# Reading an antibody interface with a bacterial aspartic protease

The starting design was an antibody Fv, a paired heavy-chain and light-chain variable domain, set against a bacterial clan AA aspartic protease. All structures were computed, and the effects on binding are estimates that no experiment has tested.

Target: MGRVITKALIRNFADVVRADDGSIGPDEIRQVEVEALVDTGATSLVLPKDIVDRLGLKQLRTMTVVYADERRETLPVAGVAVVRIGNRETECDCIVAKAGAQSLIGQIVLEGLDLSVDCKEGVLKPRPDSVDLPLMELR

Starting design: VH: EVQLVESGGGVVQPGRSLRLSCAASEFTSSGRQMHWVRQAPGKGLEWVALIRYKTGAKYYADSVKGRFTISRDNSKNTLYLQMNSLRAEDTAVYYCARINLFFSAFRREKDVWGQGTTVTVSS VL: EIVMTQSPAFMSATPGDKVNISCKASQDVIQYVNWYQQKPGEAAIFIIQEAAFLAPGISPRFSGSGYGTDFTLTINNIESEDAAYYFCLQFKQYPYTFGGGTKVEIK

Folding the sequences together gives this model.
Amino acid sequence: MGRVITKALIRNFADVVRADDGSIGPDEIRQVEVEALVDTGATSLVLPKDIVDRLGLKQLRTMTVVYADERRETLPVAGVAVVRIGNRETECDCIVAKAGAQSLIGQIVLEGLDLSVDCKEGVLKPRPDSVDLPLMELR
Amino acid sequence: EVQLVESGGGVVQPGRSLRLSCAASEFTSSGRQMHWVRQAPGKGLEWVALIRYKTGAKYYADSVKGRFTISRDNSKNTLYLQMNSLRAEDTAVYYCARINLFFSAFRREKDVWGQGTTVTVSS
Amino acid sequence: EIVMTQSPAFMSATPGDKVNISCKASQDVIQYVNWYQQKPGEAAIFIIQEAAFLAPGISPRFSGSGYGTDFTLTINNIESEDAAYYFCLQFKQYPYTFGGGTKVEIK
């Protein structure tokens, strides 16, 4: 399995809401571009603590995570983050890893973005039926 | 559907003043900024001013700062542009616009632009 | 003030072509770039928000990309109705500034 790394813009959702309602300007939205490893074996968004702190995300709860070597650890969960890749965007909580850790994009995040992994080419791609369609359509 | 209609344009001499109005069919909306944008004959678009809905904060292009004042009256659903000390280079079609600059999956409203009102500043 | 430089200033295209319009910012604007279409005698309409997000009711033949200083509007399978001026706008910081525009004609 080839490693897939993508650039993603991570934003503080509360700041986006405040900018949208005119309380703050665009330059006041806390956001960081990250290079994230796409890991379909992971469930959630994982961000290092230093990124979470720069974003001003709040701890919401804790979660016990199980690593590949079966170690268990209790980590903070913070949110709400906006994850944006290209023309796709979703909101989610994130698991807070130690400072300097690799950012990870897990399966739930990919599903929220309506993206899949092209393992042969090592890239993310839209699902076939959604290439140029709007992110959400309600009928 | 929101509609915007500009009025108050005309022909004036340099140094004079005009007040543009922009009537909206409905005006209240969280997260929206009201803008004035102008277009000189045969030229591109130039952003002029904005007012934030929630805070009432006002911002201007450098070319008009100190001469133009944006304001609004929410009870009348009206946006204004007071233009003082007019110059020949202010000659343009002036558009008012309600702009949602940010993408939101939950907010589906389109930007709305008026038809424009023409200001001609000539001696 | 942030200068937005568009290129080309003018292009002629044949129906069915794929067209790219470039917009370059004089400093980092992250993704705070919108794209507008203006047909002769009409007010502008927005087509792309925040560099990459298609506006409501706009054909998916339009797409946008870019981050930082380099931005591209792409028109796939161009049609005669797409003949217009196209403008980028940065809204990262005041004053907001438009690019100089790109006139697209269809043969």

Numbering runs sequentially along each chain rather than following an antibody scheme.

The heavy chain lay along the target's helices and loops from A19 to I29. In CDR-H2, K54 formed a salt bridge with target D21, and T55 touched S23. In CDR-H3, F102 covered target A19, P26 and I29, F103 reached E89, and R107 paired with D20.

Light-chain Y32 and F91 also met target P26, while other light-chain residues faced the neighboring strands. There, E50 paired with target R11 and R84, and F53 rested on R84, N87 and E89.

Each step was compared with its parent, the best design up to that point.

## Step 1: light-chain Y96R

Relative to the parent, predicted binding deteriorated sharply with light-chain Y96R. This CDR-L3 tyrosine had only grazed target P26, and the variant could not be placed reliably. So small a contact does not explain the loss, though the ring may have supported the surrounding loops. The starting design remained the parent.

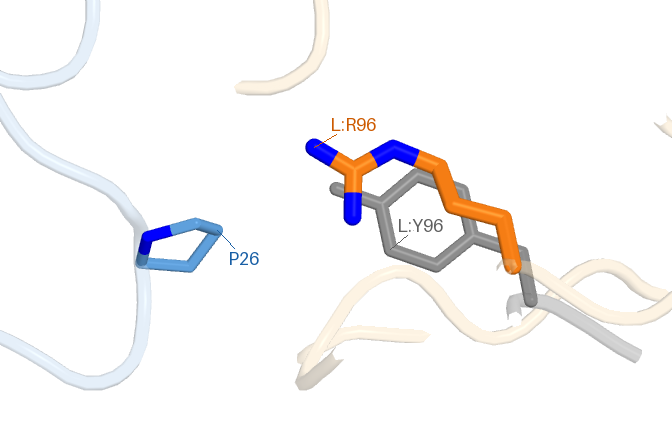
Light-chain Y96R near target P26, with the old side chain gray, the new one orange and the target blue. Throughout, dashed lines are the polar contacts of just the one model drawn; the text goes by what most predictions agree on, which may be fewer bonds.

## Step 2: heavy-chain S104L

Heavy-chain S104L raised the predicted affinity. The CDR-H3 serine had made no lasting contact, whereas leucine lay against target D20. Its longer, nonpolar side chain probably added packing against the helix that serine could not reach. The change was carried forward.

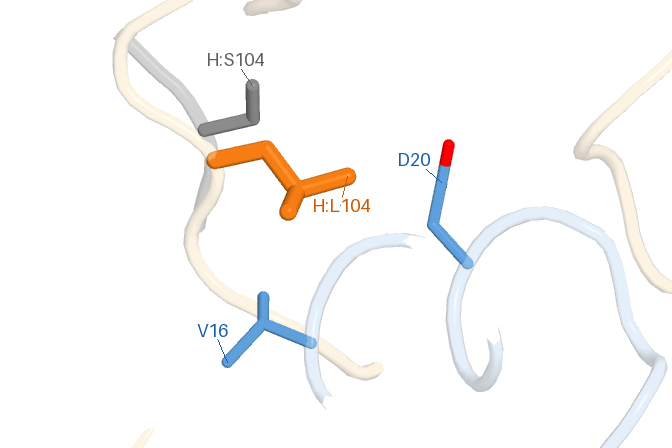
Heavy-chain S104L beside target V16 and D20.

## Step 3: heavy-chain R52S

With heavy-chain R52S, the binder was expected to bind less strongly. The CDR-H2 arginine had rested on target I24, while serine touched G22 instead. Light-chain E50 gained a backbone hydrogen bond with target R84, but light-chain Y32 lost hydrogen bonds to R11 and the P26 backbone, and light-chain F91 left P26. The long arginine may therefore have helped seat both chains, and it was retained.

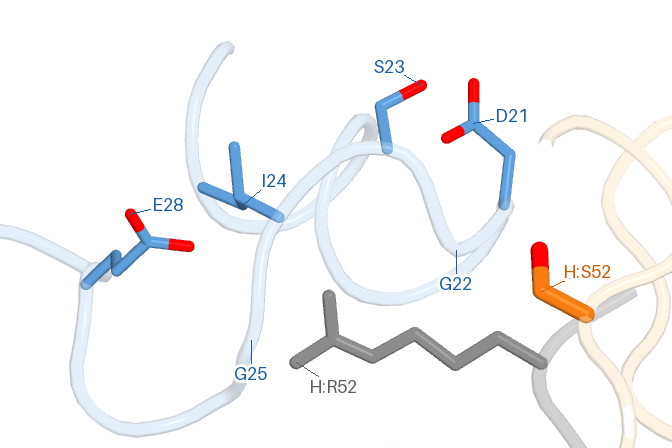
Heavy-chain R52S with target D21 through G25 and E28.

## Step 4: heavy-chain F102L

Heavy-chain F102L tightened the modeled hold on the target considerably. Leucine kept the CDR-H3 contacts with target P26 and I29 but gave up A19, and heavy-chain F106 now reached D20. A smaller, branched side chain plausibly fitted this nonpolar patch better than a broad ring. L102 joined L104 in the parent.

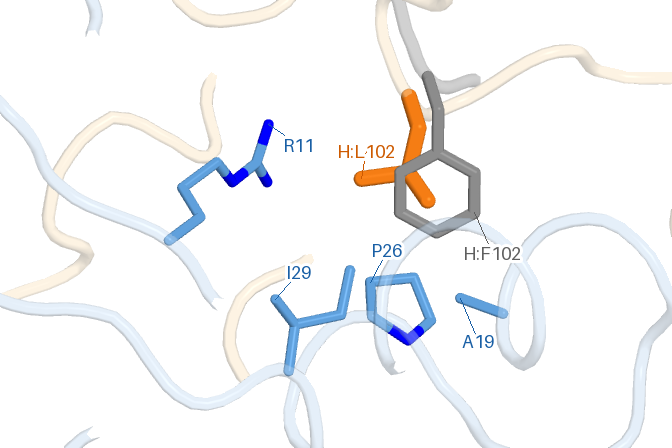
Heavy-chain F102L among target R11, A19, P26 and I29.

## Step 5: light-chain F91L+K92R+Y94S

Predicted binding fell far below the parent's with light-chain F91L+K92R+Y94S, all in CDR-L3. Position 91 slipped to a marginal contact with target P26. R92 pressed more closely on D27 than lysine had, while S94 lost tyrosine's faint touch there. Heavy-chain L101 moved onto P26, but heavy-chain F103 and F106 left E89 and D20. Removing two rings may have unsettled the interface, although no single change could be blamed. None was kept.

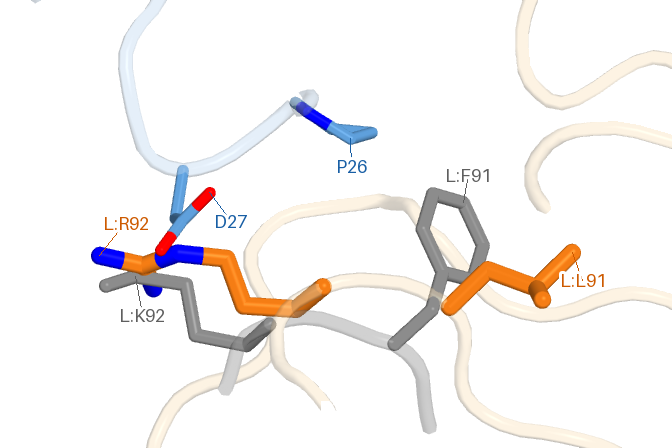
Light-chain K92R and F91L beside target P26 and D27.

## Step 6: heavy-chain L102P

Against the parent, heavy-chain L102P lowered the computed affinity. Proline still touched target P26 and I29, but its neighbors rearranged: heavy-chain F103 moved from E89 to D20, L104 gained F13 and a backbone hydrogen bond with D20, and F106 left D20. Proline restricts the backbone and may have forced a less suitable loop shape. Leucine stayed.

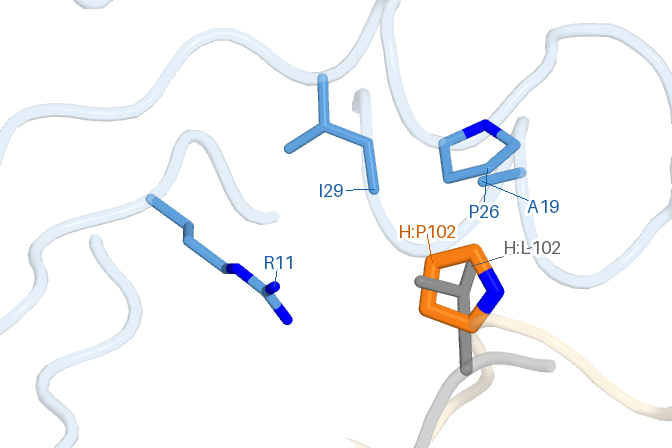
Heavy-chain L102P among target R11, A19, P26 and I29.

## Step 7: heavy-chain R107Y with light-chain Y32I+E50L

Given heavy-chain R107Y and light-chain Y32I+E50L, the binder was predicted to bind much less strongly, and no dependable pose emerged. R107 had paired with target D20, and E50 with R11 and R84. Y32 had covered P26 and hydrogen-bonded to its backbone and to target R11 and Q31. The replacements could form no salt bridges, and isoleucine has no hydroxyl. Lost polar pairing was thus a likely cause, though the three effects could not be separated. The parent stood.

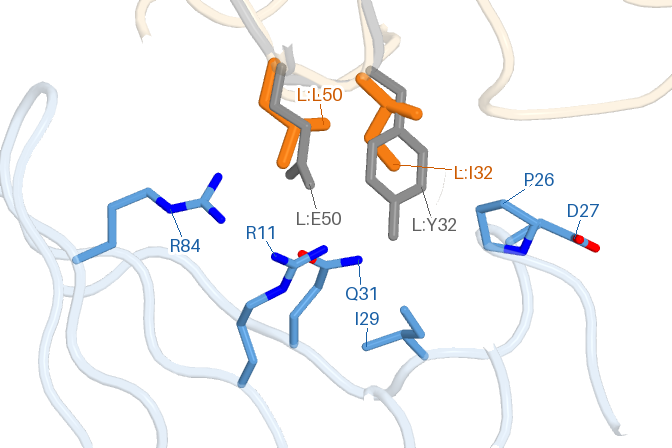
Light-chain Y32I and E50L, laid onto the earlier design's pose, with target R11, P26, D27, I29, Q31 and R84.

## Step 8: heavy-chain F103Y

Heavy-chain F103Y left the modeled hold essentially unchanged. Either ring lay against target E89, and the added hydroxyl found no steady hydrogen-bond partner, which probably explained the tie. Phenylalanine was retained.

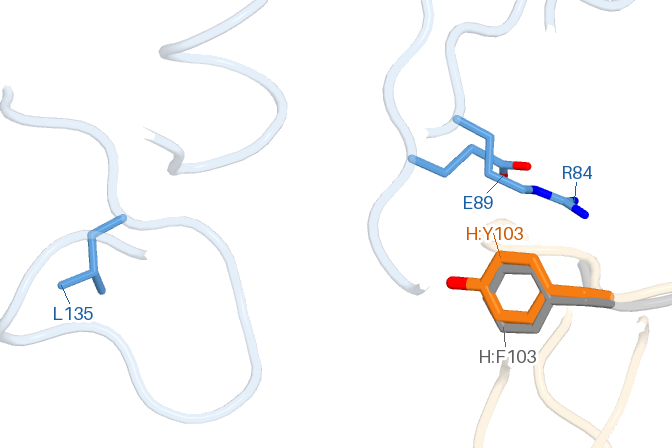
Heavy-chain F103Y near target R84, E89 and L135.

## Step 9: heavy-chain R52T+K54R with light-chain E50N

Predicted binding deteriorated greatly under heavy-chain R52T+K54R and light-chain E50N, leaving the pose uncertain. In the parent, R52 had touched target I24 and paired with E28, K54 had touched G22 and paired with D21, and E50 had bridged R11 and R84. Only position 54 kept its charge. Shortening R52 had already hurt the prediction in step 3, but its share here was unknown. The set was discarded.

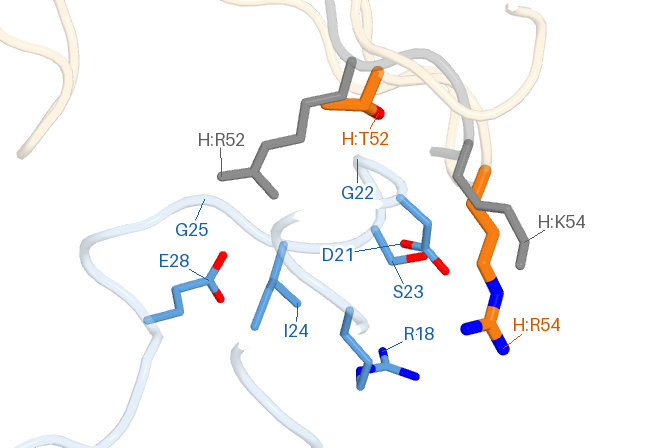
Heavy-chain R52T and K54R with target R18, D21 through G25, and E28.

## Step 10: light-chain Q31T+A52S+F91L

Light-chain Q31T+A52S+F91L reduced the expected affinity. In CDR-L1, T31 traded contacts with target L9 and Q31 for hydrogen bonds to R11 and R84. In CDR-L2, S52 stayed on N87 and added hydrogen bonds to R84 and the G86 backbone. However, L91 lost P26, and heavy-chain R52, F103 and F106 left I24, E89 and D20. The new hydrogen bonds apparently did not repay the lost packing, and the parent was kept.

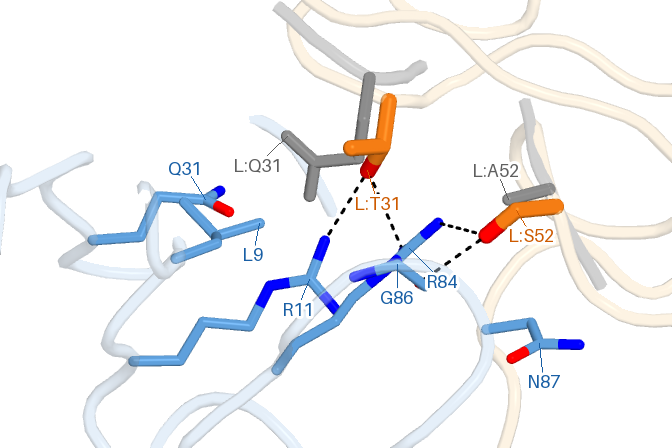
Light-chain Q31T and A52S with target L9, R11, Q31, R84, G86 and N87.

## Step 11: heavy-chain T55V with light-chain Y32R+F91L

With heavy-chain T55V and light-chain Y32R+F91L, much weaker binding was predicted, and the complex could not be modeled with confidence. T55 had touched target S23, while Y32 and F91 had both met P26. The variant removed both rings and put a positive charge where tyrosine had hydrogen-bonded to target R11. Either could have mattered, but neither was isolated. All three changes were dropped.

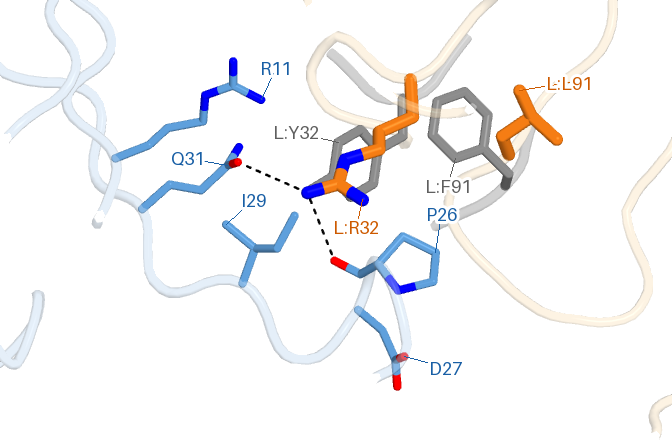
Light-chain Y32R and F91L with target R11, P26, D27, I29 and Q31.

## Step 12: heavy-chain F106G

The modeled hold stayed about the same with heavy-chain F106G. The CDR-H3 ring had lain on target F13 and D20, whereas glycine made no stable contact, and heavy-chain L104 also left D20. Meanwhile, heavy-chain R52 gained G22 and L102 gained A19. Either these gains compensated or the ring had contributed little. F106 remained.

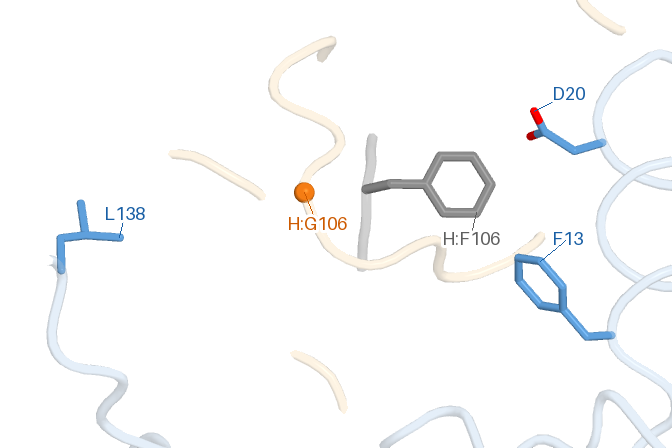
Heavy-chain F106G near target F13, D20 and L138.

## Step 13: heavy-chain G31K+A105S with light-chain A55G

Predicted binding improved with heavy-chain G31K+A105S and light-chain A55G. In CDR-H3, an alanine that had brushed target E89 became a serine hydrogen-bonded to E91, a natural pairing of hydroxyl and carboxylate. K31 in CDR-H1 only skimmed D20, and light-chain position 55 made no steady contact in either form.

Heavy-chain Q33 also gained a hydrogen bond to the target G22 backbone, while heavy-chain K54 lost its D21 salt bridge and F106 left D20. The serine bond was a plausible contributor, but credit belonged to the set, which was carried forward whole.

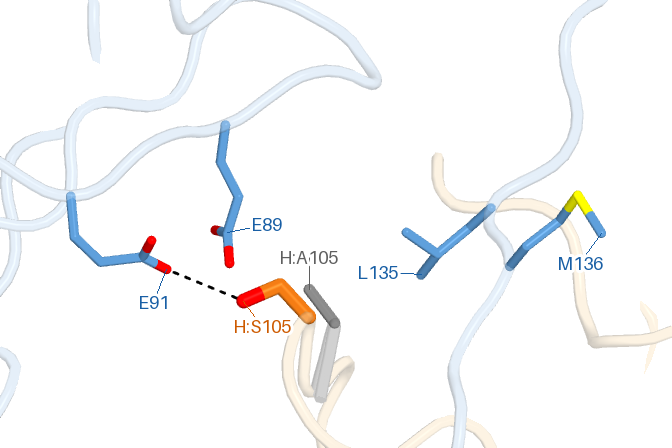
Heavy-chain A105S with target E89, E91, L135 and M136.

## Step 14: heavy-chain L102F

Heavy-chain L102F cut the computed affinity sharply. The restored ring touched target A19 and D20 as well as P26 and I29, but heavy-chain Q33 lost its bond to G22, and K54 left G22 and S23. As step 4 had suggested, the bulkier ring probably disturbed the wider fit despite touching more residues. Leucine was kept.

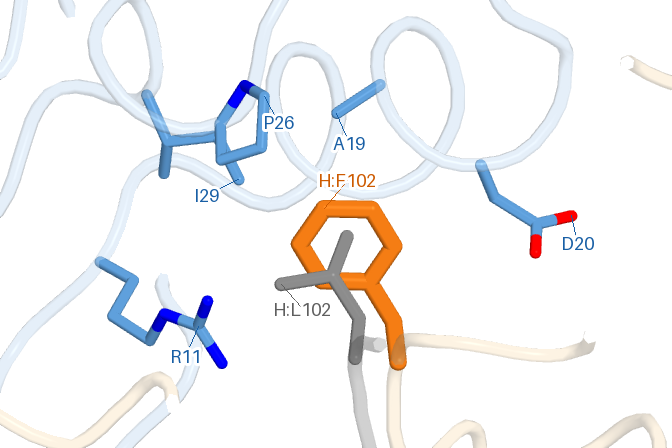
Heavy-chain L102F among target R11, A19, D20, P26 and I29.

## Step 15: heavy-chain F103Y

In this newer parent, heavy-chain F103Y was expected to bind about as strongly as before. Tyrosine again reproduced phenylalanine's packing on target E89, with no evident benefit from its hydroxyl. The parent was unchanged.

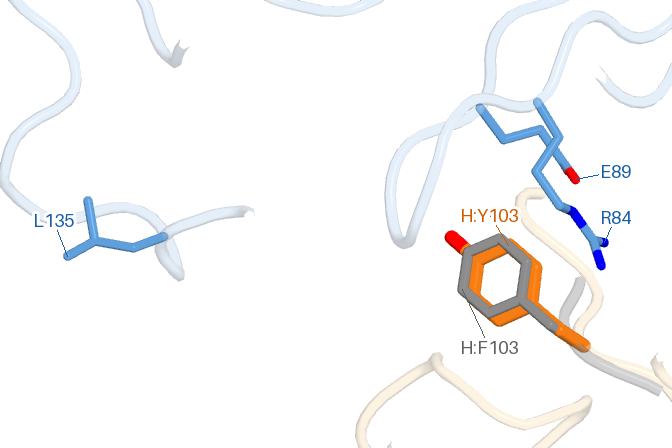
Heavy-chain F103Y beside target R84, E89 and L135.

## The resulting design

The best design came from step 13 and carried heavy-chain G31K+F102L+S104L+A105S with light-chain A55G. It was predicted to bind far better than the start, with a confidently modeled interface.

Final design: VH: EVQLVESGGGVVQPGRSLRLSCAASEFTSSKRQMHWVRQAPGKGLEWVALIRYKTGAKYYADSVKGRFTISRDNSKNTLYLQMNSLRAEDTAVYYCARINLLFLSFRREKDVWGQGTTVTVSS VL: EIVMTQSPAFMSATPGDKVNISCKASQDVIQYVNWYQQKPGEAAIFIIQEAAFLGPGISPRFSGSGYGTDFTLTINNIESEDAAYYFCLQFKQYPYTFGGGTKVEIK

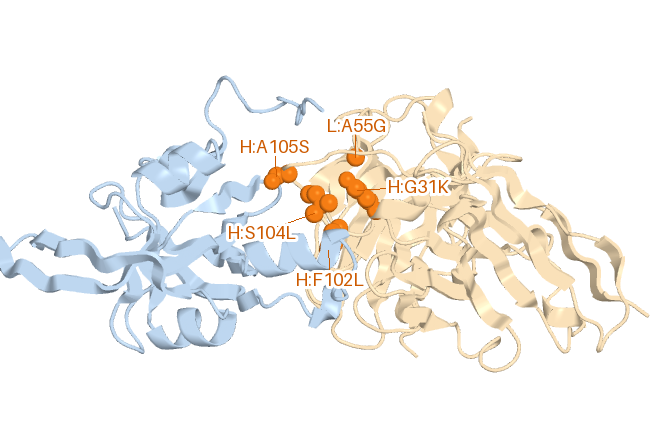
The whole final complex, with the target pale blue, the binder pale orange and side chains differing from the start as orange spheres.

## What the predictions favored

On the heavy chain, the clearest preference was leucine at 102, against target P26 and I29, over phenylalanine or proline. Leucine also beat serine at 104, beside D20, and arginine beat serine at 52, near I24 and E28. Serine at 105, bonded to E91, was favored only as part of a set. Position 103 accepted either phenylalanine or tyrosine, and the ring at 106 was dispensable.

The predictions also favored keeping light-chain Y32 and F91 on target P26, light-chain E50 against R11 and R84, and heavy-chain R107 against D20, though these were only ever changed in combinations. Arginine at light-chain 96 was strongly disfavored on its own. Overall, the models favored well-fitted nonpolar side chains around target P26, flanked by complementary charges, and disfavored adding bulk or hydrogen bonds at the cost of that fit.